Scientist: The target is putative xanthine dehydrogenase subunit A from Bacillota: MDDRMVQAVYDVQQSGAQAALVSIIATRGSTPRKAGAQMLVYRDGRVIGTIGGGCAEAEVRVQALTALDDNRCFTYRVLMTGETAANEGMACGGMMEVFVQVV

The starting nanobody, numbered sequentially along its chain, is: EVQLVESGGGLVQPGRSLTLSCAASGFTLSNKVMGWYRQAPGKQRELVAAIARDVKLYADSVKGRFTISRDNAKNSIYLQMNSLRPEDTALYYCARISGGGTFISETVWGQGTQVTVSS

Modelled complex:
């Protein structure tokens, strides 16, 4: 977790704002980011950090918003198939598992 | 009984527009995370757009072309699809999205409405 992310999480905790922290906990195959990469998703949709972009990140951002609504922490697996694999001529894409937690 | 009913699909030429509608019954959608997914033949179902309160999220492939909206009075969400392309051809599903990968059975799905973009 870099200094910007640490400060952002601290600020959320001090202000009583609502945000969910997303951390990559496992990857398999070709992924843009590796385990340990993080993204902070605020209730208003703002994002700090990234887990790799694309449609996988959009799905995880939706999951982060559900975590805030339900006040739940959970793991989520996203398959990175289709467009990236097809564009590079690969038969299968990567997989990413993230932990989503309310901070 | 929770149900989602999609409508508005059809056959359109590239570059044209369609509006999809999803009417919810059995629950009030105003405070739920709602979304549109699509599934093309031979592909996995993918997120197109979602709405959580006032926050709207889009897949990169549709940003700038598609708009999700919610009408709480009609207990409905909509997907305005502009500048349609052949690659947008898919079965489009409305969903009340549930969190976590192991809770897919708690996500409520509609039956889907077909959108076909072809010359």
């Amino acid at each position: 977790m870099d200094d910007r992310m640490v400060q952002a999480v601290y600020d959320v905790q001090q202000s009583g704002a609502q945000a969910a922290l997303v951390s990559i906990i496992a990857t398999r195959g070709s992924t843009p980011r590796k385990a340990g990469a993080q993204m902070l998703v605020y209730r208003d949709g703002r994002v700090i950090g990234t887990i790799g972009g694309g449609c996988a990140e959009a799905e995880v951002r939706v999951q982060a918003l559900t975590a805030l609504d339900d006040n739940r922490c959970f793991t989520y697996r996203v398959l990175m198939t289709g467009e990236t694999a097809a564009n590079e001529g690969m038969a299968c894409g990567g997989m990413m598992e993230v932990f989503v937690q309310v901070v | 009984e929770v149900q989602l009913v999609e409508s508005g699909g059809g056959l359109v030429q590239p570059g044209r527009s369609l509006t999809l509608s999803c009417a919810a019954s059995g629950f009030t959608l105003s405070n739920k995370v709602m979304g549109w997914y699509r599934q093309a033949p031979g592909k996995q179902r993918e997120l197109v757009a979602a709405i959580a309160r006032d926050v709207k999220l889009y897949a990169d492939s549709v940003k700038g072309r598609f708009t999700i909206s919610r009408d709480n009075a009609k207990n409905s969400i909509y997907l305005q699809m502009n500048s349609l392309r052949p690659e947008d051809t898919a079965l489009y599903y409305c969903a009340r999205i549930s969190g976590g990968g192991t809770f897919i059975s708690e996500t409520v799905w509609g039956q889907g409405t077909q959108v076909t973009v072809s010359s």

Nothing here is measured in an assay; structures and effects on binding alike are a model's predictions.

What does D54G do in the binder's CDR2?

Colleague: Predicted affinity falls. Neither aspartate nor glycine keeps a lasting contact with the target, though binder Leu57 loses its packing against target Leu65. Glycine allows more backbone freedom, so it may loosen the loop.

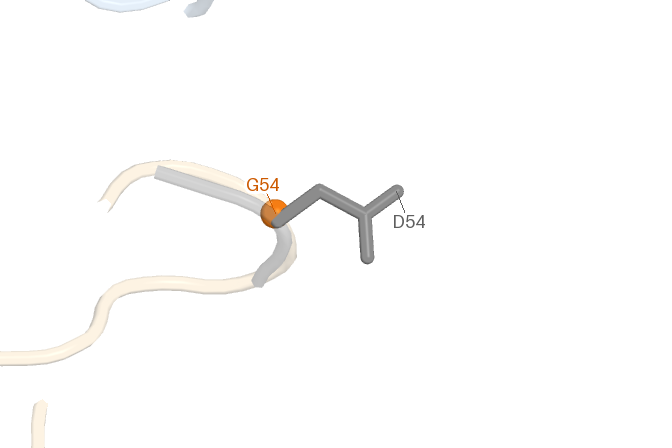
D54G is shown with the old side chain in gray and the new in orange; target residues, blue in close-ups, are too distant to appear here. Throughout, dashed lines are the polar contacts of just the one model drawn; some don't hold up in repeat predictions, and the text doesn't count them.

Scientist: And S98L, in CDR3?

Colleague: Predicted affinity is essentially unchanged. Ser98 only brushes target Gln63, while Leu98 forms a backbone hydrogen bond with it. That bond brings no evident advantage, and the parent sequence keeps serine.

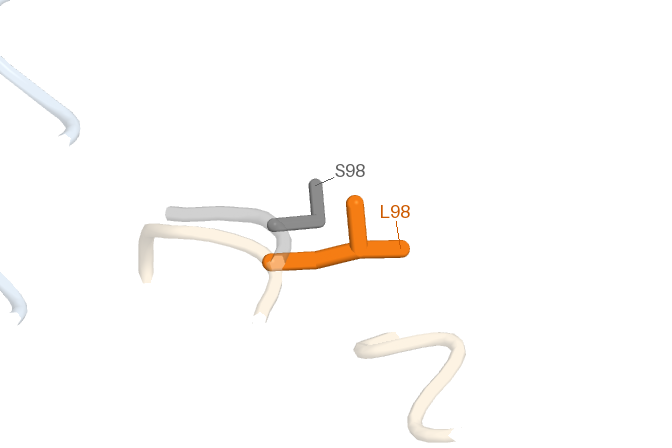
S98L is shown, with no target residue near enough to draw.

Scientist: What about R53V, in CDR2?

Colleague: This candidate is expected to be a weaker binder. Arg53 forms a salt bridge with target Asp69 and rests against target Arg43, despite their like charges. Valine cannot make that bridge, but its binding pose is too uncertain to describe new contacts.

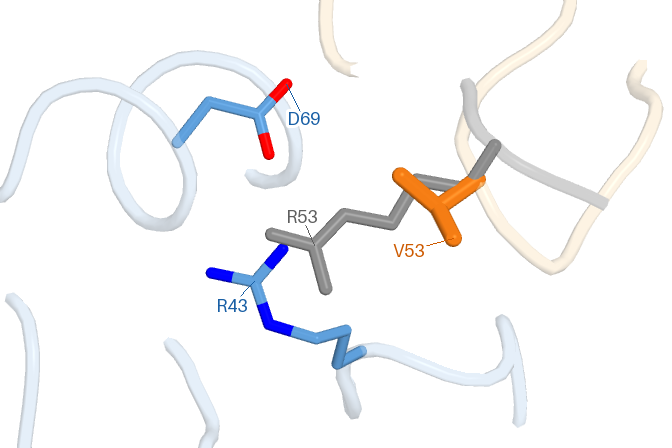
R53V is shown with target Arg43 and Asp69.

Scientist: How does R53I fare?

Colleague: Predicted affinity decreases here too. Isoleucine is larger than valine but equally unable to pair with target Asp69. The candidate cannot be placed reliably, so blaming the missing salt bridge remains an inference.

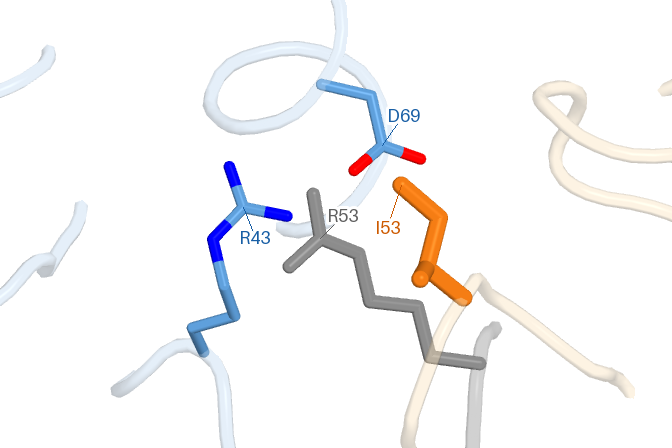
R53I appears beside target Arg43 and Asp69.

Scientist: What happens with I97L, in CDR3?

Colleague: Predicted affinity falls. Ile97 sits against target Val62, whereas leucine only grazes Val62 and Thr66. Binder Glu106 gains a salt bridge to target Arg72, but binder Leu57 loses contact with target Leu65. Moving the side chain's branch outward probably spoils a close hydrophobic fit.

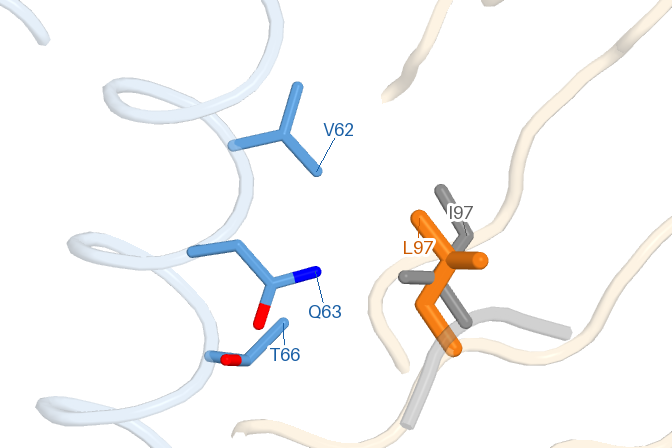
I97L is shown with target Val62, Gln63 and Thr66.

Scientist: And S98T?

Colleague: It leaves predicted affinity about where it is. Threonine keeps a hydroxyl and, like serine, only skims target Gln63. Binder Gln44 picks up packing against target Leu79 without apparent benefit, so the starting design remains the parent sequence.

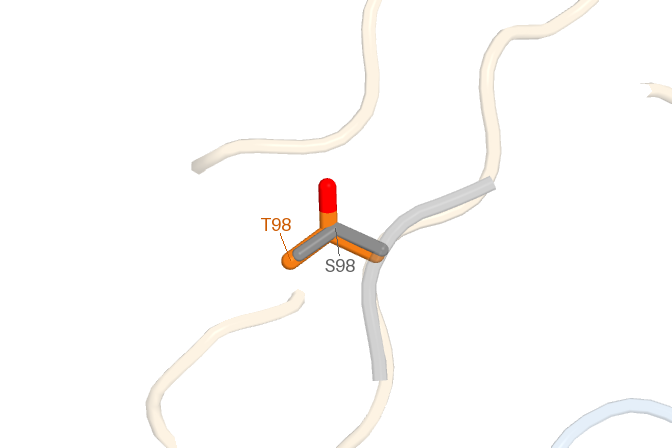
S98T is shown, with no target residue within drawing range.

Scientist: What does T102S do, further along CDR3?

Colleague: Predicted affinity rises. Thr102 has no persistent target contact, while serine lightly touches target Arg72. So faint a contact hardly explains the gain, although dropping the methyl group may help the loop settle. T102S enters the parent sequence.

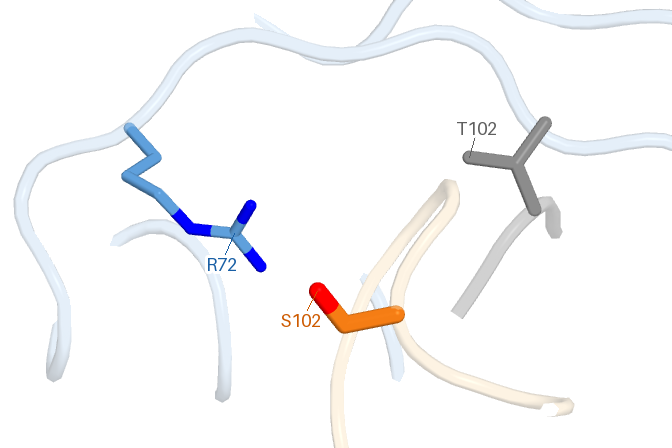
T102S is shown near target Arg72, with the old binder laid onto the new pose.

Scientist: With Ser102 in place, what does R53V do?

Colleague: It is expected to give a weaker binder. The salt bridge to target Asp69 and the packing against target Arg43 disappear, and the short, nonpolar valine finds no stable contact to replace them.

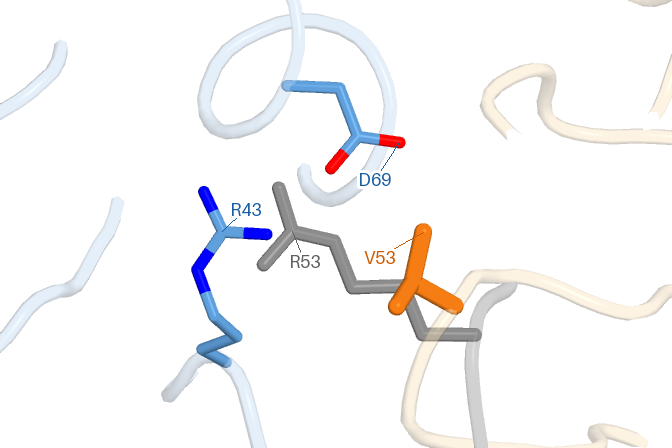
R53V is drawn with target Arg43 and Asp69.

Scientist: And D54G on this parent sequence?

Colleague: Predicted affinity falls sharply. Again neither residue holds a contact with the target, so the contacts do not explain it. A loss in both backgrounds suggests that Asp54 supports the shape of CDR2, perhaps positioning its neighbour Arg53.

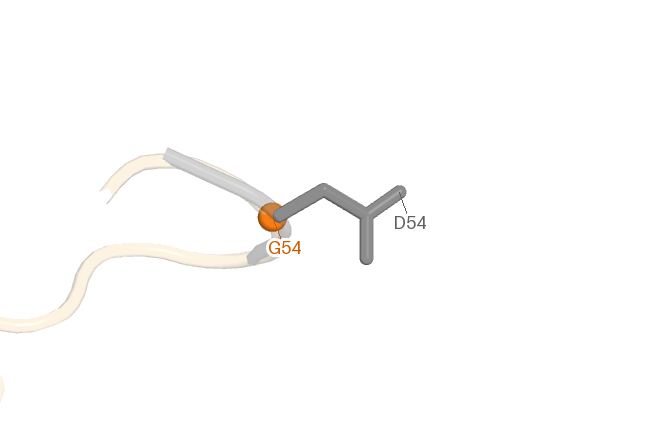
D54G appears without target residues, none being close enough.

Scientist: What about V33Y, in CDR1?

Colleague: This candidate is expected to be a stronger binder. Valine packs only against target Thr66. Tyrosine spreads across target Val62, Leu65, Thr66 and Asp69, hydrogen bonding to Asp69 and to the backbone of Leu65. A broad ring tipped with a hydroxyl seems well suited to this partly hydrophobic, partly polar helix face.

The pose also shifts. Binder Arg53 now lies against target Asp69, and binder Gly101 gains a backbone hydrogen bond to target Arg72. Binder Ala50, Ala52 and Phe103 lose their packing against target Val62, Leu65 and Tyr76, respectively. V33Y is carried forward with T102S.

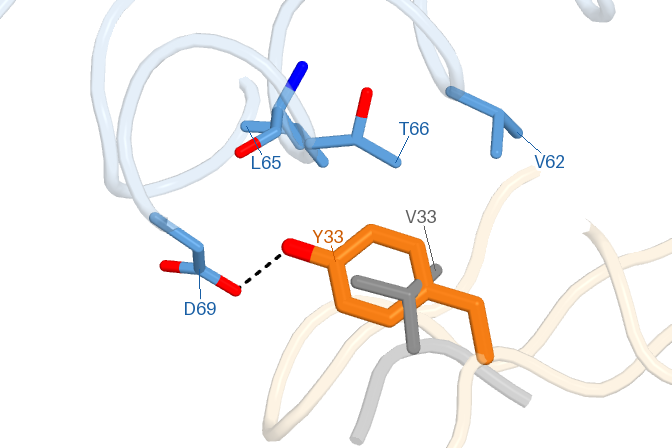
V33Y is shown with target Val62, Leu65, Thr66 and Asp69.

Scientist: How does F103E fare in CDR3?

Colleague: Predicted affinity holds about level. Phenylalanine lies against target Arg72, and glutamate forms a salt bridge with it instead. Arginine can partner either a ring or a carboxylate, and the exchange appears roughly even. Phe103 stays.

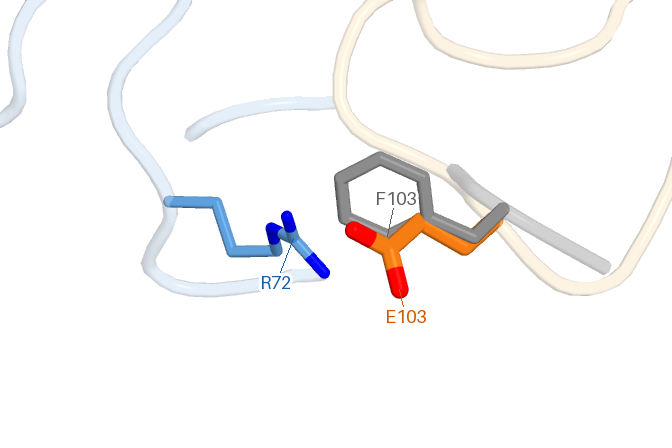
F103E appears beside target Arg72.

Scientist: And L57Q, in CDR2?

Colleague: There is a large decrease in predicted affinity. Glutamine still meets target Arg61 and Val62, as leucine does, but the pose moves and binder Arg53 loses its packing against target Asp69. Valine and the stem of arginine offer a greasy surface, where burying a polar amide is probably costly.

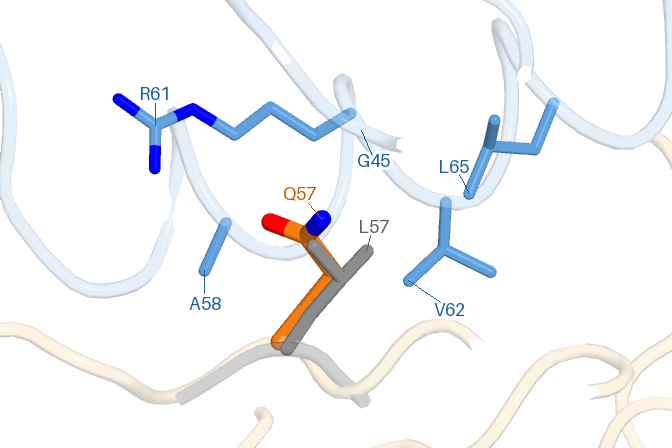
L57Q is shown with target Gly45, Ala58, Arg61, Val62 and Leu65.

Scientist: What does R53I do now that the binder has Tyr33?

Colleague: A much weaker binder is expected. Arginine both packs against target Asp69 and forms a salt bridge with it, while isoleucine scarcely reaches Asp69 or target Arg43. Any relief from repulsion near Arg43 seems too small to repay the lost polar interaction.

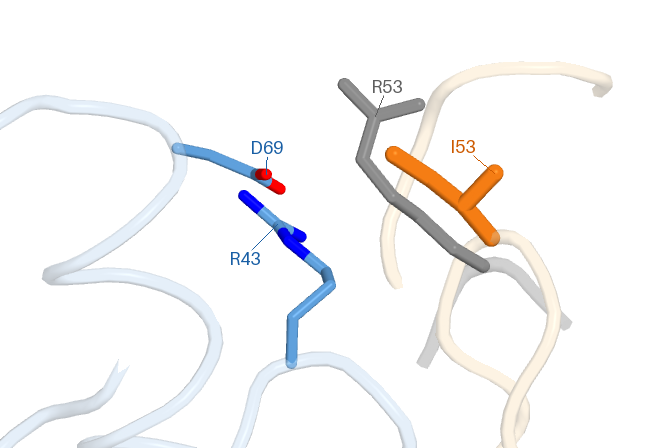
R53I is drawn with target Arg43 and Asp69.

Scientist: What about I97F?

Colleague: Predicted affinity falls steeply. Phenylalanine keeps isoleucine's contact with target Val62, but binder Gly101 loses its backbone hydrogen bond to target Arg72. The ring may displace CDR3. Together with I97L, this suggests that the position needs a particular shape as well as hydrophobicity.

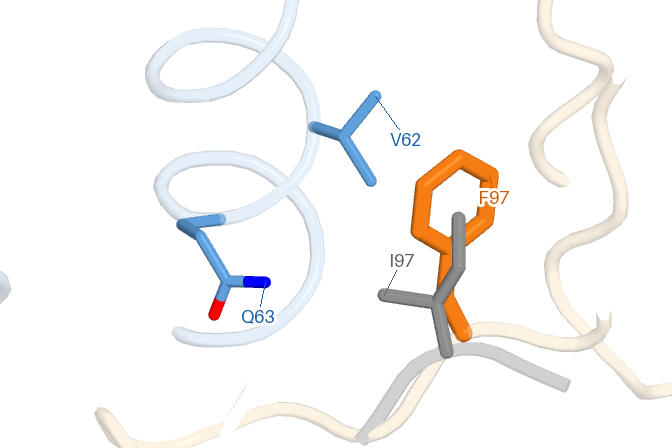
I97F is shown with target Val62 and Gln63.

Scientist: And G100L, also in CDR3?

Colleague: Predicted affinity decreases. The backbone hydrogen bond to target Gln63 survives, and leucine adds packing against Phe74 and Tyr76 on a target strand. Those contacts do not account for the loss; perhaps the loop needs a backbone conformation that glycine adopts more easily.

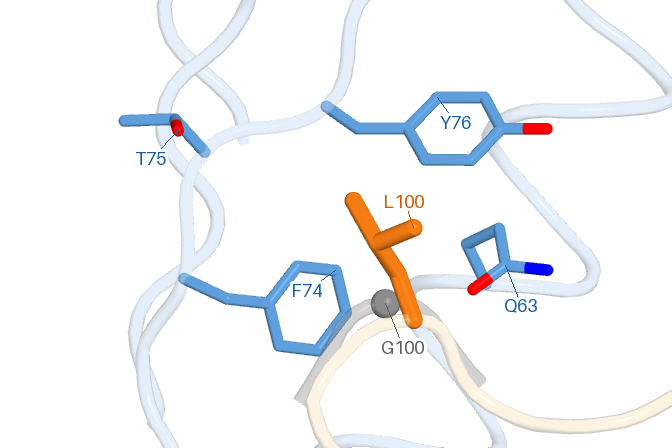
G100L appears with target Gln63, Phe74, Thr75 and Tyr76.

Scientist: What happens with L57I?

Colleague: Predicted affinity increases. Isoleucine retains leucine's contacts with target Arg61 and Val62 and also reaches Ala58 on the same helix. Binder Asp60, in the framework, gains a hydrogen bond to the backbone of target Gly54. Staying nonpolar while branching nearer the backbone apparently improves the fit, and L57I joins the parent sequence.

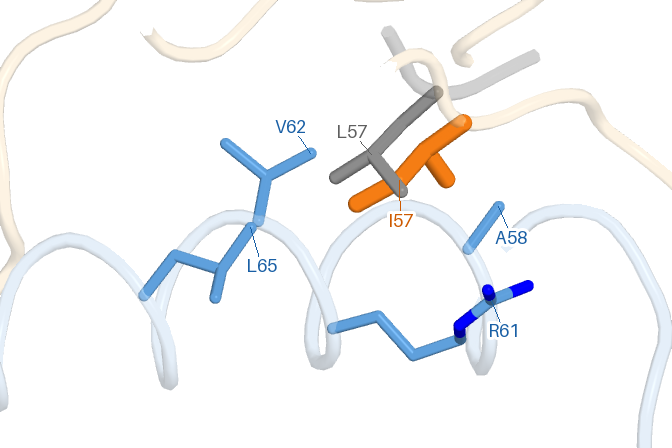
L57I is shown with target Ala58, Arg61, Val62 and Leu65.

Scientist: How about R53H?

Colleague: Predicted affinity barely moves. Histidine still packs against target Asp69, replaces the salt bridge with a hydrogen bond, and avoids the like-charge pairing with target Arg43. Set beside valine and isoleucine, it suggests that a polar partner for Asp69 matters more than a full positive charge. The parent sequence keeps Arg53.

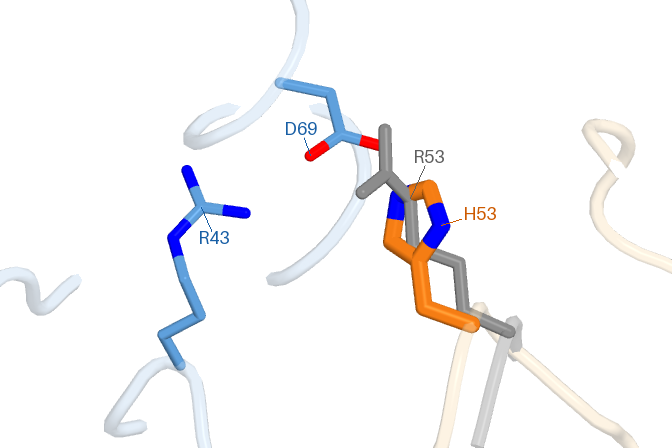
R53H appears beside target Arg43 and Asp69.

Scientist: And G100W?

Colleague: This candidate is expected to be a weaker binder. Tryptophan keeps the backbone hydrogen bond to target Gln63 and adds packing against target Phe74 and Tyr76. Binder Glu46 also meets target Thr81, and binder Ser102 gains hydrogen bonds to target Asp70. As with leucine, added contacts accompany a loss, which points again to a structural role for glycine. Gly100 stays.

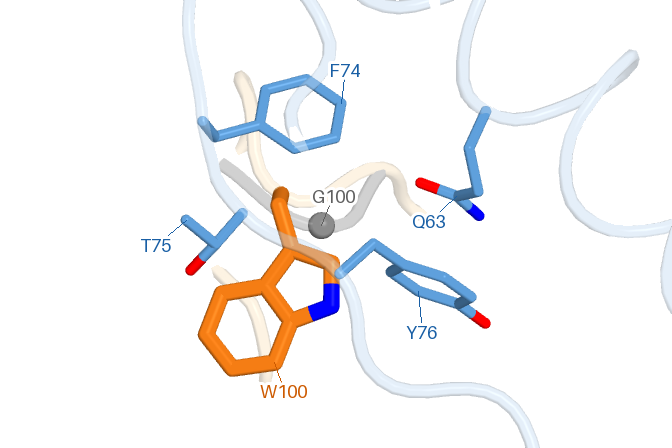
G100W is shown with target Gln63, Phe74, Thr75 and Tyr76.

Scientist: Which candidate ranks best overall?

Colleague: The one combining V33Y, L57I and T102S, which is expected to be a far stronger binder than the start and has a confidently predicted interface. Its sequence is: EVQLVESGGGLVQPGRSLTLSCAASGFTLSNKYMGWYRQAPGKQRELVAAIARDVKIYADSVKGRFTISRDNAKNSIYLQMNSLRPEDTALYYCARISGGGSFISETVWGQGTQVTVSS

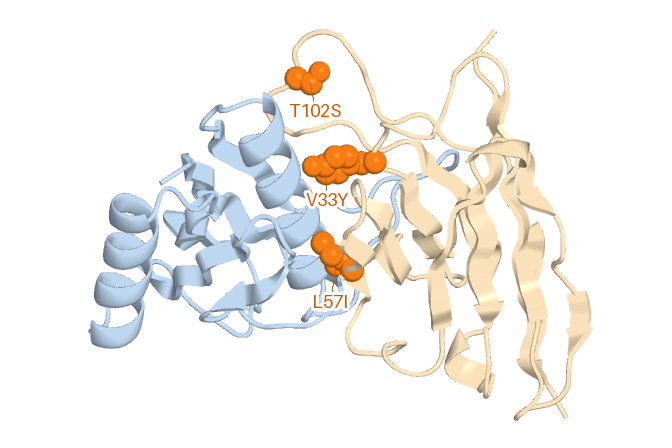
The whole final complex is shown with the target in pale blue, the binder in pale orange, and the side chains from V33Y, L57I and T102S as orange spheres.

Scientist: So what does this target want from a binder?

Colleague: The predictions favor a close fit along the target's helical surface from Ala58 to Asp69. Around target Val62, they prefer isoleucine at binder positions 57 and 97. Around target Asp69, they prefer side chains that both pack and make polar bonds: tyrosine at binder position 33, and arginine or histidine at 53. Binder Leu47 and Val55 extend the hydrophobic contact, though neither is varied here.

CDR3 contributes backbone hydrogen bonds, from Ser98 and Gly100 to target Gln63 and from Gly101 to target Arg72. In that loop the predictions favor glycine at 100 and serine over threonine at 102, while tolerating leucine or threonine at 98 and glutamate at 103.

On the binder, they argue against valine or isoleucine at 53, glycine at 54, a polar amide at 57, leucine or phenylalanine at 97, and bulky side chains at 100, even when that bulk adds contacts.